# A nanobody against a SixA phosphatase family protein from Parolsenella catena

Target sequence: MARTLILVRHGKAQKPQLGLADADRALVPGAAEALAATYRTAFALLRGMESAELWVSPALRARQTAAQVSRALVGNGVKIGADRELPCLLEQDVDAFHKLIEQSAEDTCIVAVGHIPFMEDELVDLTG

Starting nanobody (VHH): QVQLQESGGGLVQAGGSLRLSCAASGSRRGAYDDGWYRQAPGKQRELVAAINQNGEAQYANSVKGRFTISRDNAANTVYLQMNSLKPEDTAVYYCNVFMQINEFVFAVYWGQGTQVTVSS

Folding the sequences together gives this model.
């Protein structure tokens, strides 16, 4: 099981609207720029880590957020190892996510980009 | 980054005591909790005890009154005092640190684990 898990909620996205599928909700204008500095500072905690796996919800807002996360990791000297799209992060399937974490190699650093409330529920489960 | 190392596990007879230590390198950031978890073969990892940054502790019902979590900030070490041990306490014990870095980013670090075996 991975010894380092970083959970990242996606940036500010379009509100739900009639005629807009949930998975197609994008980050609002300017959200990517706002995230760049925030993530660069936050991911300094991973300096010295050789690489990380990037696990991403298939929703557009999460994929757009993950692009900024990837830049911030590289900017802190962390290589991106595996880059995986995981439906369980969108479907909010906590049990599936836990199984994937438990199957991961012990020396793996996982950076997962997902959604509220899944990220809040996952934090409670992982920390008690 | 934070690195955690557990120690103090071993073999003990039922009714005995052990004290687990979790030495941390690196600094905690943001709001944080320290915790002890355990995993028996074929079971899910479960919370045993947690202590927040204000020193407030919480415990699983199965260990209340028998186990005590504490933190020594000067030594950067978290302890689990385990008394009145039972065979069902047999597991690998893991410490962790949870940190909320900011509104969007949360970090969880785990130790490698220490085996506790309680013989009947």
């Amino acid at each position: 099981m991975a010894r380092t898990l970083i959970l990242v909620r996606h940036g500010k996205a379009q509100k739900p609207q009639l005629g807009l599928a949930d998975a197609d909700r994008a980050l609002v204008p300017g959200a990517a720029e706002a995230l760049a500095a925030t993530y660069r500072t936050a991911f300094a905690l991973l300096r010295g880590m050789e690489s990380a796996e990037l696990w991403v919800s298939p929703a557009l807002r999460a994929r757009q957020t993950a692009a900024q996360v990837s830049r911030a990791l590289v900017g802190n000297g962390v290589k991106i190892g595996a880059d995986r799209e995981l439906p369980c992060l969108l479907e909010q399937d906590v049990d599936a996510f836990h199984k994937l974490i438990e199957q991961s190699a012990e020396d793996t650093c996982i950076v997962a980009v997902g959604h509220i409330p899944f990220m809040e529920d996952e934090l409670v489960d992982l920390t008690g | 980054q934070v690195q955690l190392q557990e120690s103090g596990g071993g073999l003990v007879q039922a009714g005995g005591s052990l004290r687990l230590s979790c030495a941390a390198s690196g600094s905690r950031r943001g709001a944080y909790d320290d915790g002890w978890y355990r995993q028996a073969p074929g079971k899910q990892r479960e919370l045993v005890a947690a202590i927040n940054q204000n020193g407030e502790a919480q415990y699983a019902n199965s260990v209340k009154g028998r186990f005590t979590i504490s933190r020594d900030n000067a030594a950067n070490t978290v302890y689990l005092q385990m008394n009145s041990l039972k065979p069902e306490d047999t597991a690998v014990y893991y410490c962790n640190v949870f940190m909320q870095i900011n509104e969007f980013v949360f970090a969880v670090y785990w130790g490698q684990g220490t085996q506790v075996t309680v013989s009947s």

## The site

The site comprised a target strand from Thr4 to Arg9 and helical surfaces that included Tyr39, Phe43, Leu123 and Thr127. The nanobody's CDR3 ran along the strand, pairing backbone to backbone with target Leu5, Leu7 and Arg9. Numbering is sequential along each chain and follows no antibody scheme.

All structures and effects described here came from computation, and none was measured experimentally. Each variant was built on the best design so far, the incumbent, and compared with it.

## CDR3 against the helices and strand

The first variant changed phenylalanine 98 to valine, where the ring had rested on target Leu123 and Thr127. Predicted affinity was essentially unchanged, and the starting design remained the incumbent. Valine kept only Thr127, while binder Val108 picked up target Leu126, so the full ring appeared dispensable.

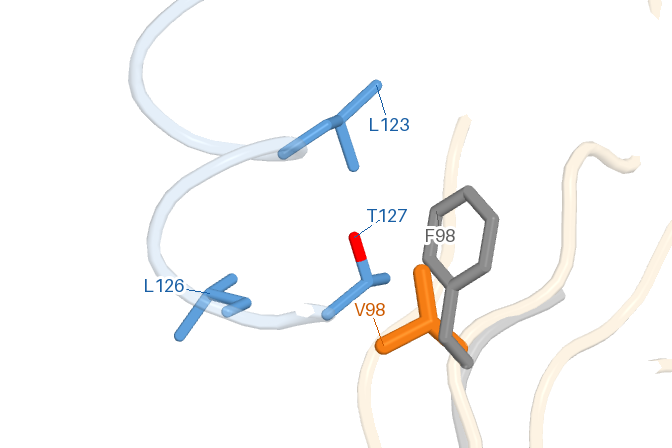
Phenylalanine 98 to valine near target Leu123, Leu126 and Thr127, with the old side chain gray, the new one orange and target residues blue. Only one of the repeated predictions is pictured each time, with dashes for its possible hydrogen bonds; the text goes by what most predictions agree on, which may be fewer bonds.

Next came asparagine 102 to serine with alanine 107 to arginine. The asparagine had grazed target Thr38 and Ala42, and the alanine target Leu5 and Ile6. The pair was predicted to be very harmful, and no reliable binding pose emerged. A long, charged arginine may have fitted badly in such hydrophobic surroundings, though the serine could not be ruled out.

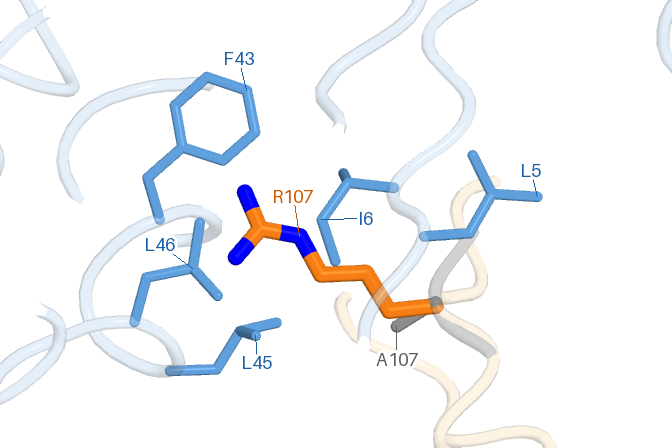
Alanine 107 to arginine, overlaid on the earlier design's pose, with target Leu5, Ile6, Phe43, Leu45 and Leu46.

Another variant combined isoleucine 101 to threonine and glutamate 103 to aspartate. The isoleucine had lain against target Ala42 and Leu45, and the glutamate's backbone had hydrogen-bonded to target Arg9. Predicted affinity was far lower, and the nanobody could not be placed with confidence. Threonine offered less hydrophobic surface, a possible cause, but the two substitutions were not separated.

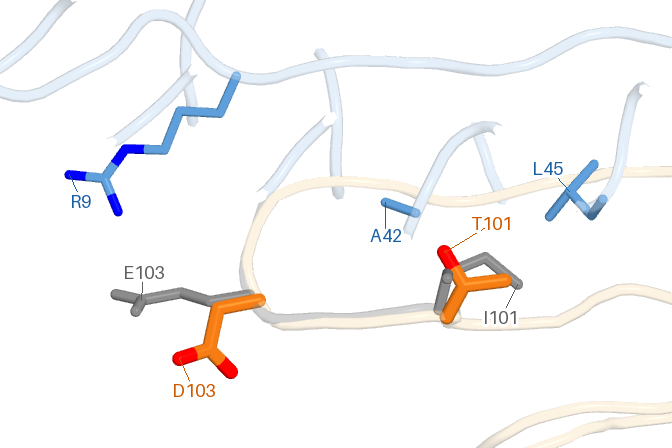
Isoleucine 101 to threonine and glutamate 103 to aspartate, with target Arg9, Ala42 and Leu45.

## The middle of CDR3

Phenylalanine 106 to tryptophan altered a residue that paired with the backbone of target Leu7 and packed against target Arg9 and Leu123. The substitution was predicted to be helpful, and this variant became the incumbent. Tryptophan retained those contacts and added packing on Leu7, suggesting that its larger ring better filled the space between strand and helix.

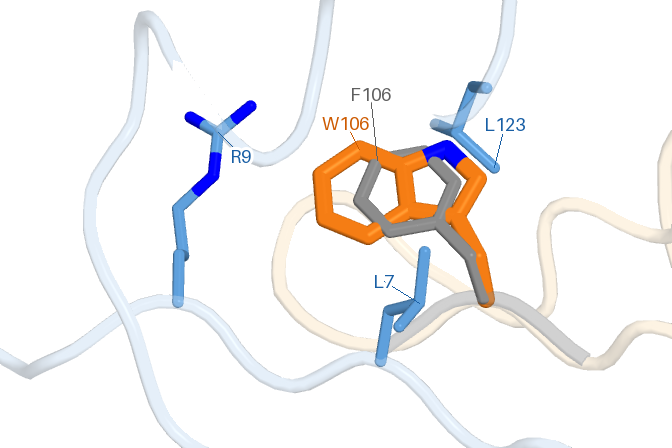
Phenylalanine 106 to tryptophan, with target Leu7, Arg9 and Leu123.

Valine 105 to isoleucine was then paired with alanine 107 to serine. The valine had nestled against target Tyr39, Ala42 and Phe43, while the alanine brushed target Leu5, Ile6 and Leu45. Predicted affinity was lower. Isoleucine kept the two aromatic partners but lost Ala42, and serine made only faint contact. Binder Trp106 gained target Met119, but binder Ile101, Phe104 and Tyr109 each lost some packing.

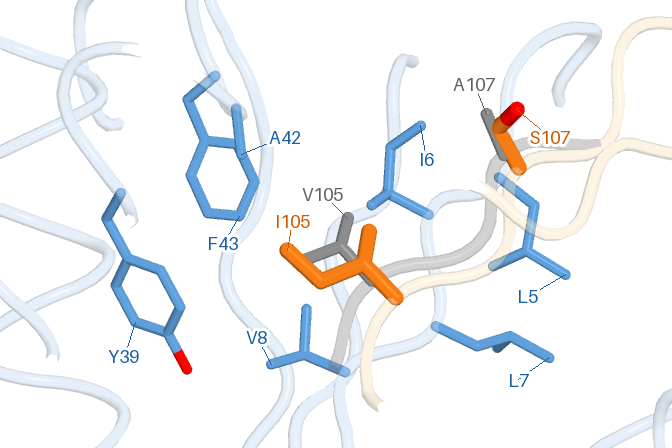
Valine 105 to isoleucine and alanine 107 to serine, with target Leu5, Ile6, Tyr39, Ala42 and Phe43.

Valine 105 to isoleucine was also tried alone, at the same patch of target Tyr39, Ala42 and Phe43. It was predicted to be harmless but no improvement, and the incumbent stayed. Isoleucine exchanged Ala42 for target Val8. This pointed to Ser107 as the previous variant's problem, perhaps because its hydroxyl suited the nonpolar neighbors poorly.

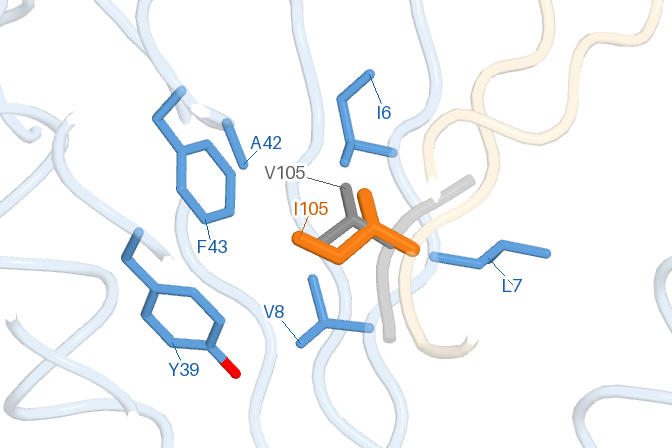
Valine 105 to isoleucine, with target Val8, Tyr39, Ala42 and Phe43.

Valine 105 to serine and tryptophan 106 to tyrosine together altered the contacts with target Tyr39, Ala42 and Phe43 and with target Leu7, Arg9 and Leu123. The result was a much lower predicted affinity. Serine scarcely reached the aromatic residues, and tyrosine kept its backbone bond but packed only on Leu123. Lost hydrophobic packing was the likely cause, though each position's share was unknown.

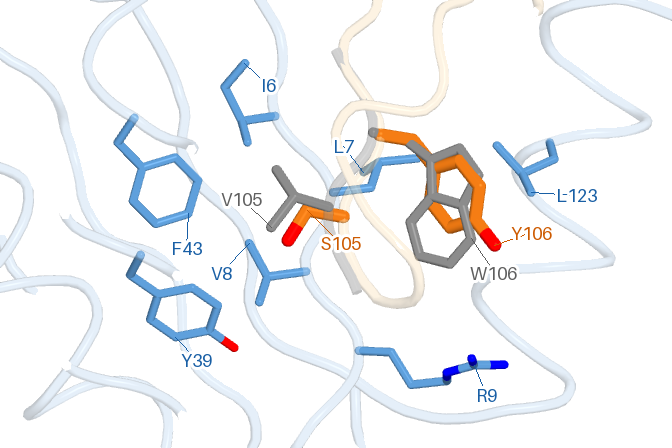
Valine 105 to serine and tryptophan 106 to tyrosine, with target Leu7, Arg9, Tyr39, Phe43 and Leu123.

## Around target Arg9

One variant joined phenylalanine 104 to methionine with tryptophan 106 to isoleucine. The phenylalanine had paired with the backbone of target Arg9 and leaned on Arg9 and Leu35, while the tryptophan covered target Leu7, Arg9 and Leu123. The combination was predicted to be harmful. Methionine preserved the old contacts and added target Tyr39, whereas isoleucine kept only the backbone bond to Leu7. Losing the large ring was a plausible, though not isolated, cause.

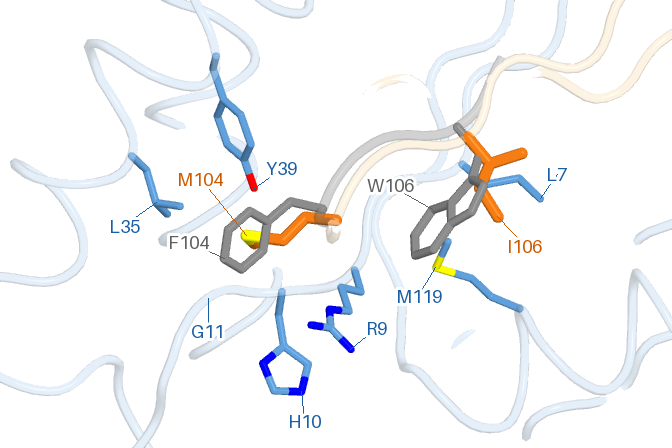
Phenylalanine 104 to methionine and tryptophan 106 to isoleucine, with target Leu7, Arg9, Leu35, Tyr39 and Met119.

Phenylalanine 98 to leucine came with phenylalanine 104 to tyrosine. The first ring had touched target Leu123, the second target Arg9 and Leu35. Predicted affinity hardly moved, and neither substitution was kept. Leucine reached target Leu123 and Thr127, and tyrosine reproduced the old ring's contacts, so both seemed to be adequate stand-ins.

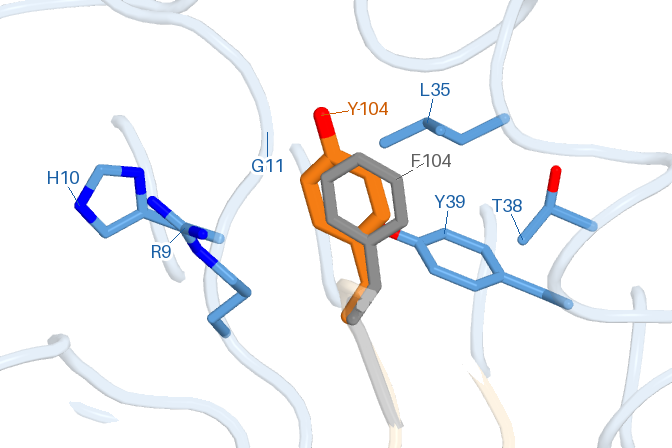
Phenylalanine 104 to tyrosine, with target Arg9, Leu35, Thr38 and Tyr39.

Glutamate 103 to leucine replaced the residue whose backbone hydrogen-bonded to target Arg9. This variant had a lower predicted affinity. The bond disappeared, and binder Phe104 and Val105 lost packing on target Leu35, Ala42 and Phe43. The loop may have shifted, although the contacts did not show why.

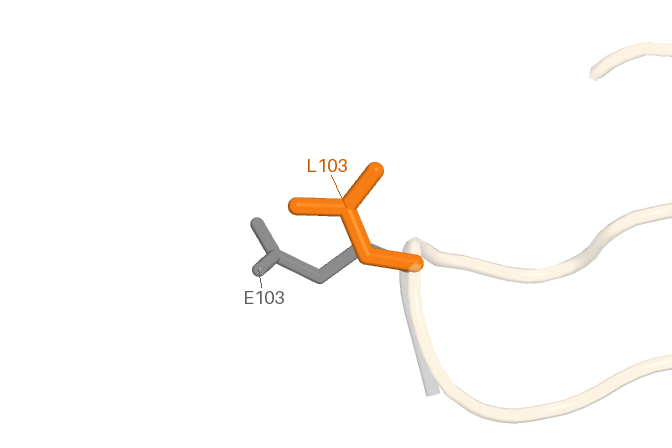
Glutamate 103 to leucine, with no target residue near enough to be drawn.

Phenylalanine 104 to aspartate was combined with valine 105 to isoleucine. The ring had packed on target Arg9 and Leu35, and the valine on target Tyr39, Ala42 and Phe43. Predicted affinity was higher, and both substitutions entered the incumbent. Aspartate gave up Leu35 but kept the backbone bond and formed a salt bridge with Arg9, while isoleucine held Tyr39 and Phe43. Since isoleucine alone had been neutral, the charge pairing probably supplied the gain.

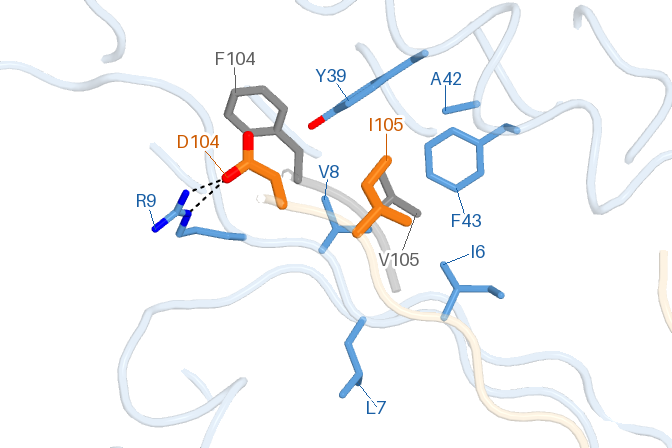
Phenylalanine 104 to aspartate and valine 105 to isoleucine, with target Val8, Arg9, Tyr39 and Phe43.

Aspartate 104 to tyrosine then put a ring in place of the salt bridge partner of target Arg9. The change was predicted to be harmful. Tyrosine kept the backbone bond and packing on Arg9 but could not pair with its charge, supporting the idea that an acid suited this position better. Binder Tyr37 and Phe98 also lost contact with target Thr127.

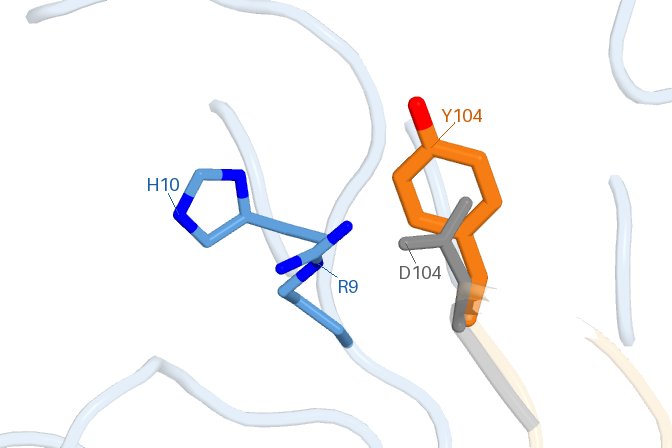
Aspartate 104 to tyrosine, with target Arg9 and His10.

## CDR1 and the edges of the interface

In CDR1, tyrosine 32 to isoleucine and aspartate 33 to alanine changed two residues with no consistent target contact. Predicted affinity was higher for the pair, which became part of the incumbent. Alanine packed on target Thr127, isoleucine lightly touched target Leu123 and Thr127, and binder Phe98 gained target Leu126. Binder Tyr37 lost its hold on Thr127, and binder Gln1 its bond to target Leu45. Nonpolar side chains may have suited this helix face better, but neither substitution could be credited alone.

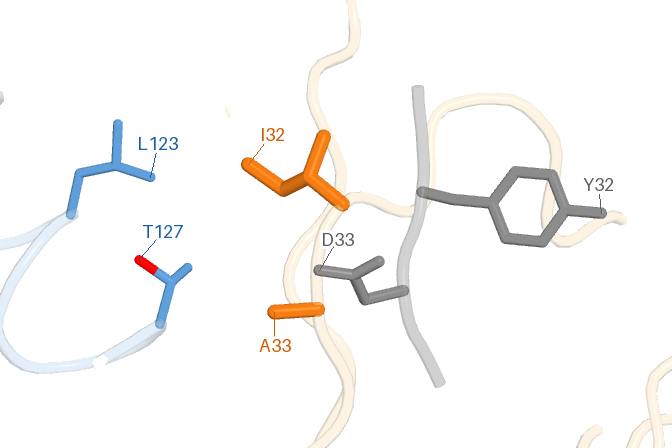
Tyrosine 32 to isoleucine and aspartate 33 to alanine, with target Leu123 and Thr127.

Glutamate 103 to proline altered a residue that by then only skimmed target Arg9. It was predicted to be harmless, without benefit, and was not adopted. Proline made the same faint contact, suggesting that the acid was unnecessary in this incumbent.

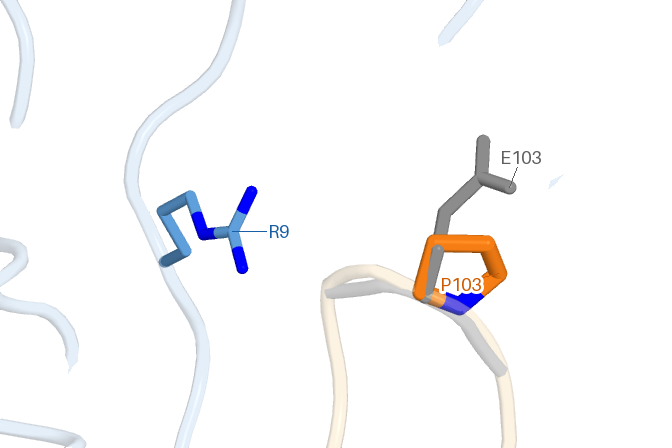
Glutamate 103 to proline, with target Arg9.

Tyrosine 109 to proline changed a residue that packed against target Thr4. Predicted affinity came out lower. Proline barely reached target Arg3 and Thr4. Besides losing the ring's packing, it may have strained the backbone between binder Val108 and Trp110, both of which paired with the target.

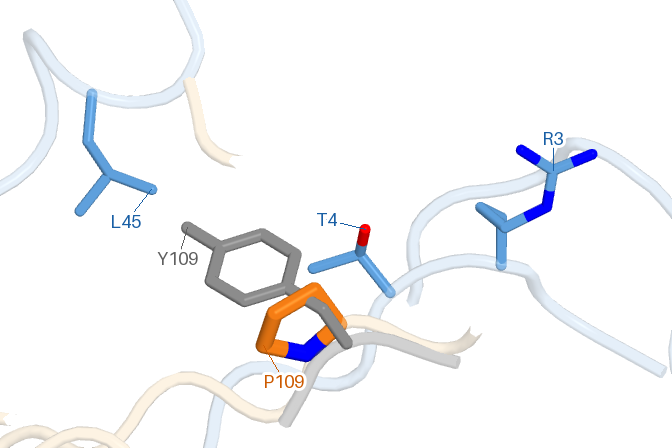
Tyrosine 109 to proline, with target Arg3, Thr4 and Leu45.

## The assembled interface

The best design overall carried Ile32, Ala33, Asp104, Ile105 and Trp106. Its predicted affinity was far higher than the starting design's, and its interface was modelled with confidence.

Final nanobody: QVQLQESGGGLVQAGGSLRLSCAASGSRRGAIADGWYRQAPGKQRELVAAINQNGEAQYANSVKGRFTISRDNAANTVYLQMNSLKPEDTAVYYCNVFMQINEDIWAVYWGQGTQVTVSS

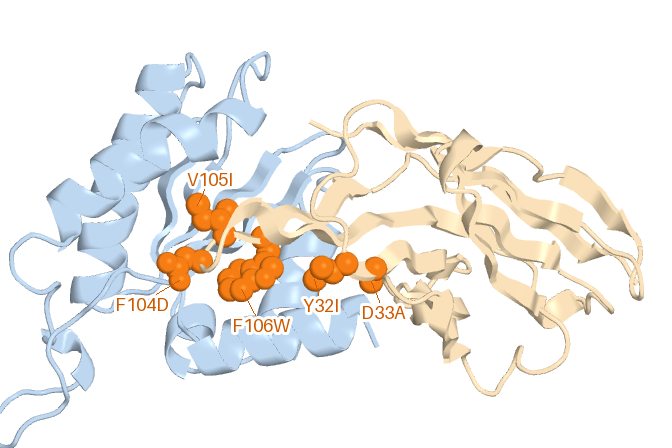
The whole final complex, with the target pale blue, the binder pale orange and side chains that differ from the start as orange spheres.

## What the target wants

The predictions favored a binder that extended the target's strand, with binder positions 104, 106, 108 and 110 pairing with the backbone of target Arg9, Leu7, Leu5 and Arg3. Along it, they favored aspartate at 104 for the charge of target Arg9, valine or isoleucine at 105 against target Tyr39 and Phe43, and tryptophan at 106 against target Leu7, Met119 and Leu123.

Around this core, the preferred binder residues were alanine at 107, tyrosine at 109, and isoleucine with alanine at 32 and 33 near target Thr127. Position 98 tolerated smaller hydrophobic side chains.

The predictions argued against leucine at 103, proline at 109 and serine at 107. Also best avoided, though tested only in pairs, were arginine at 107, polar residues at 101 or 105, and tyrosine or isoleucine at 106.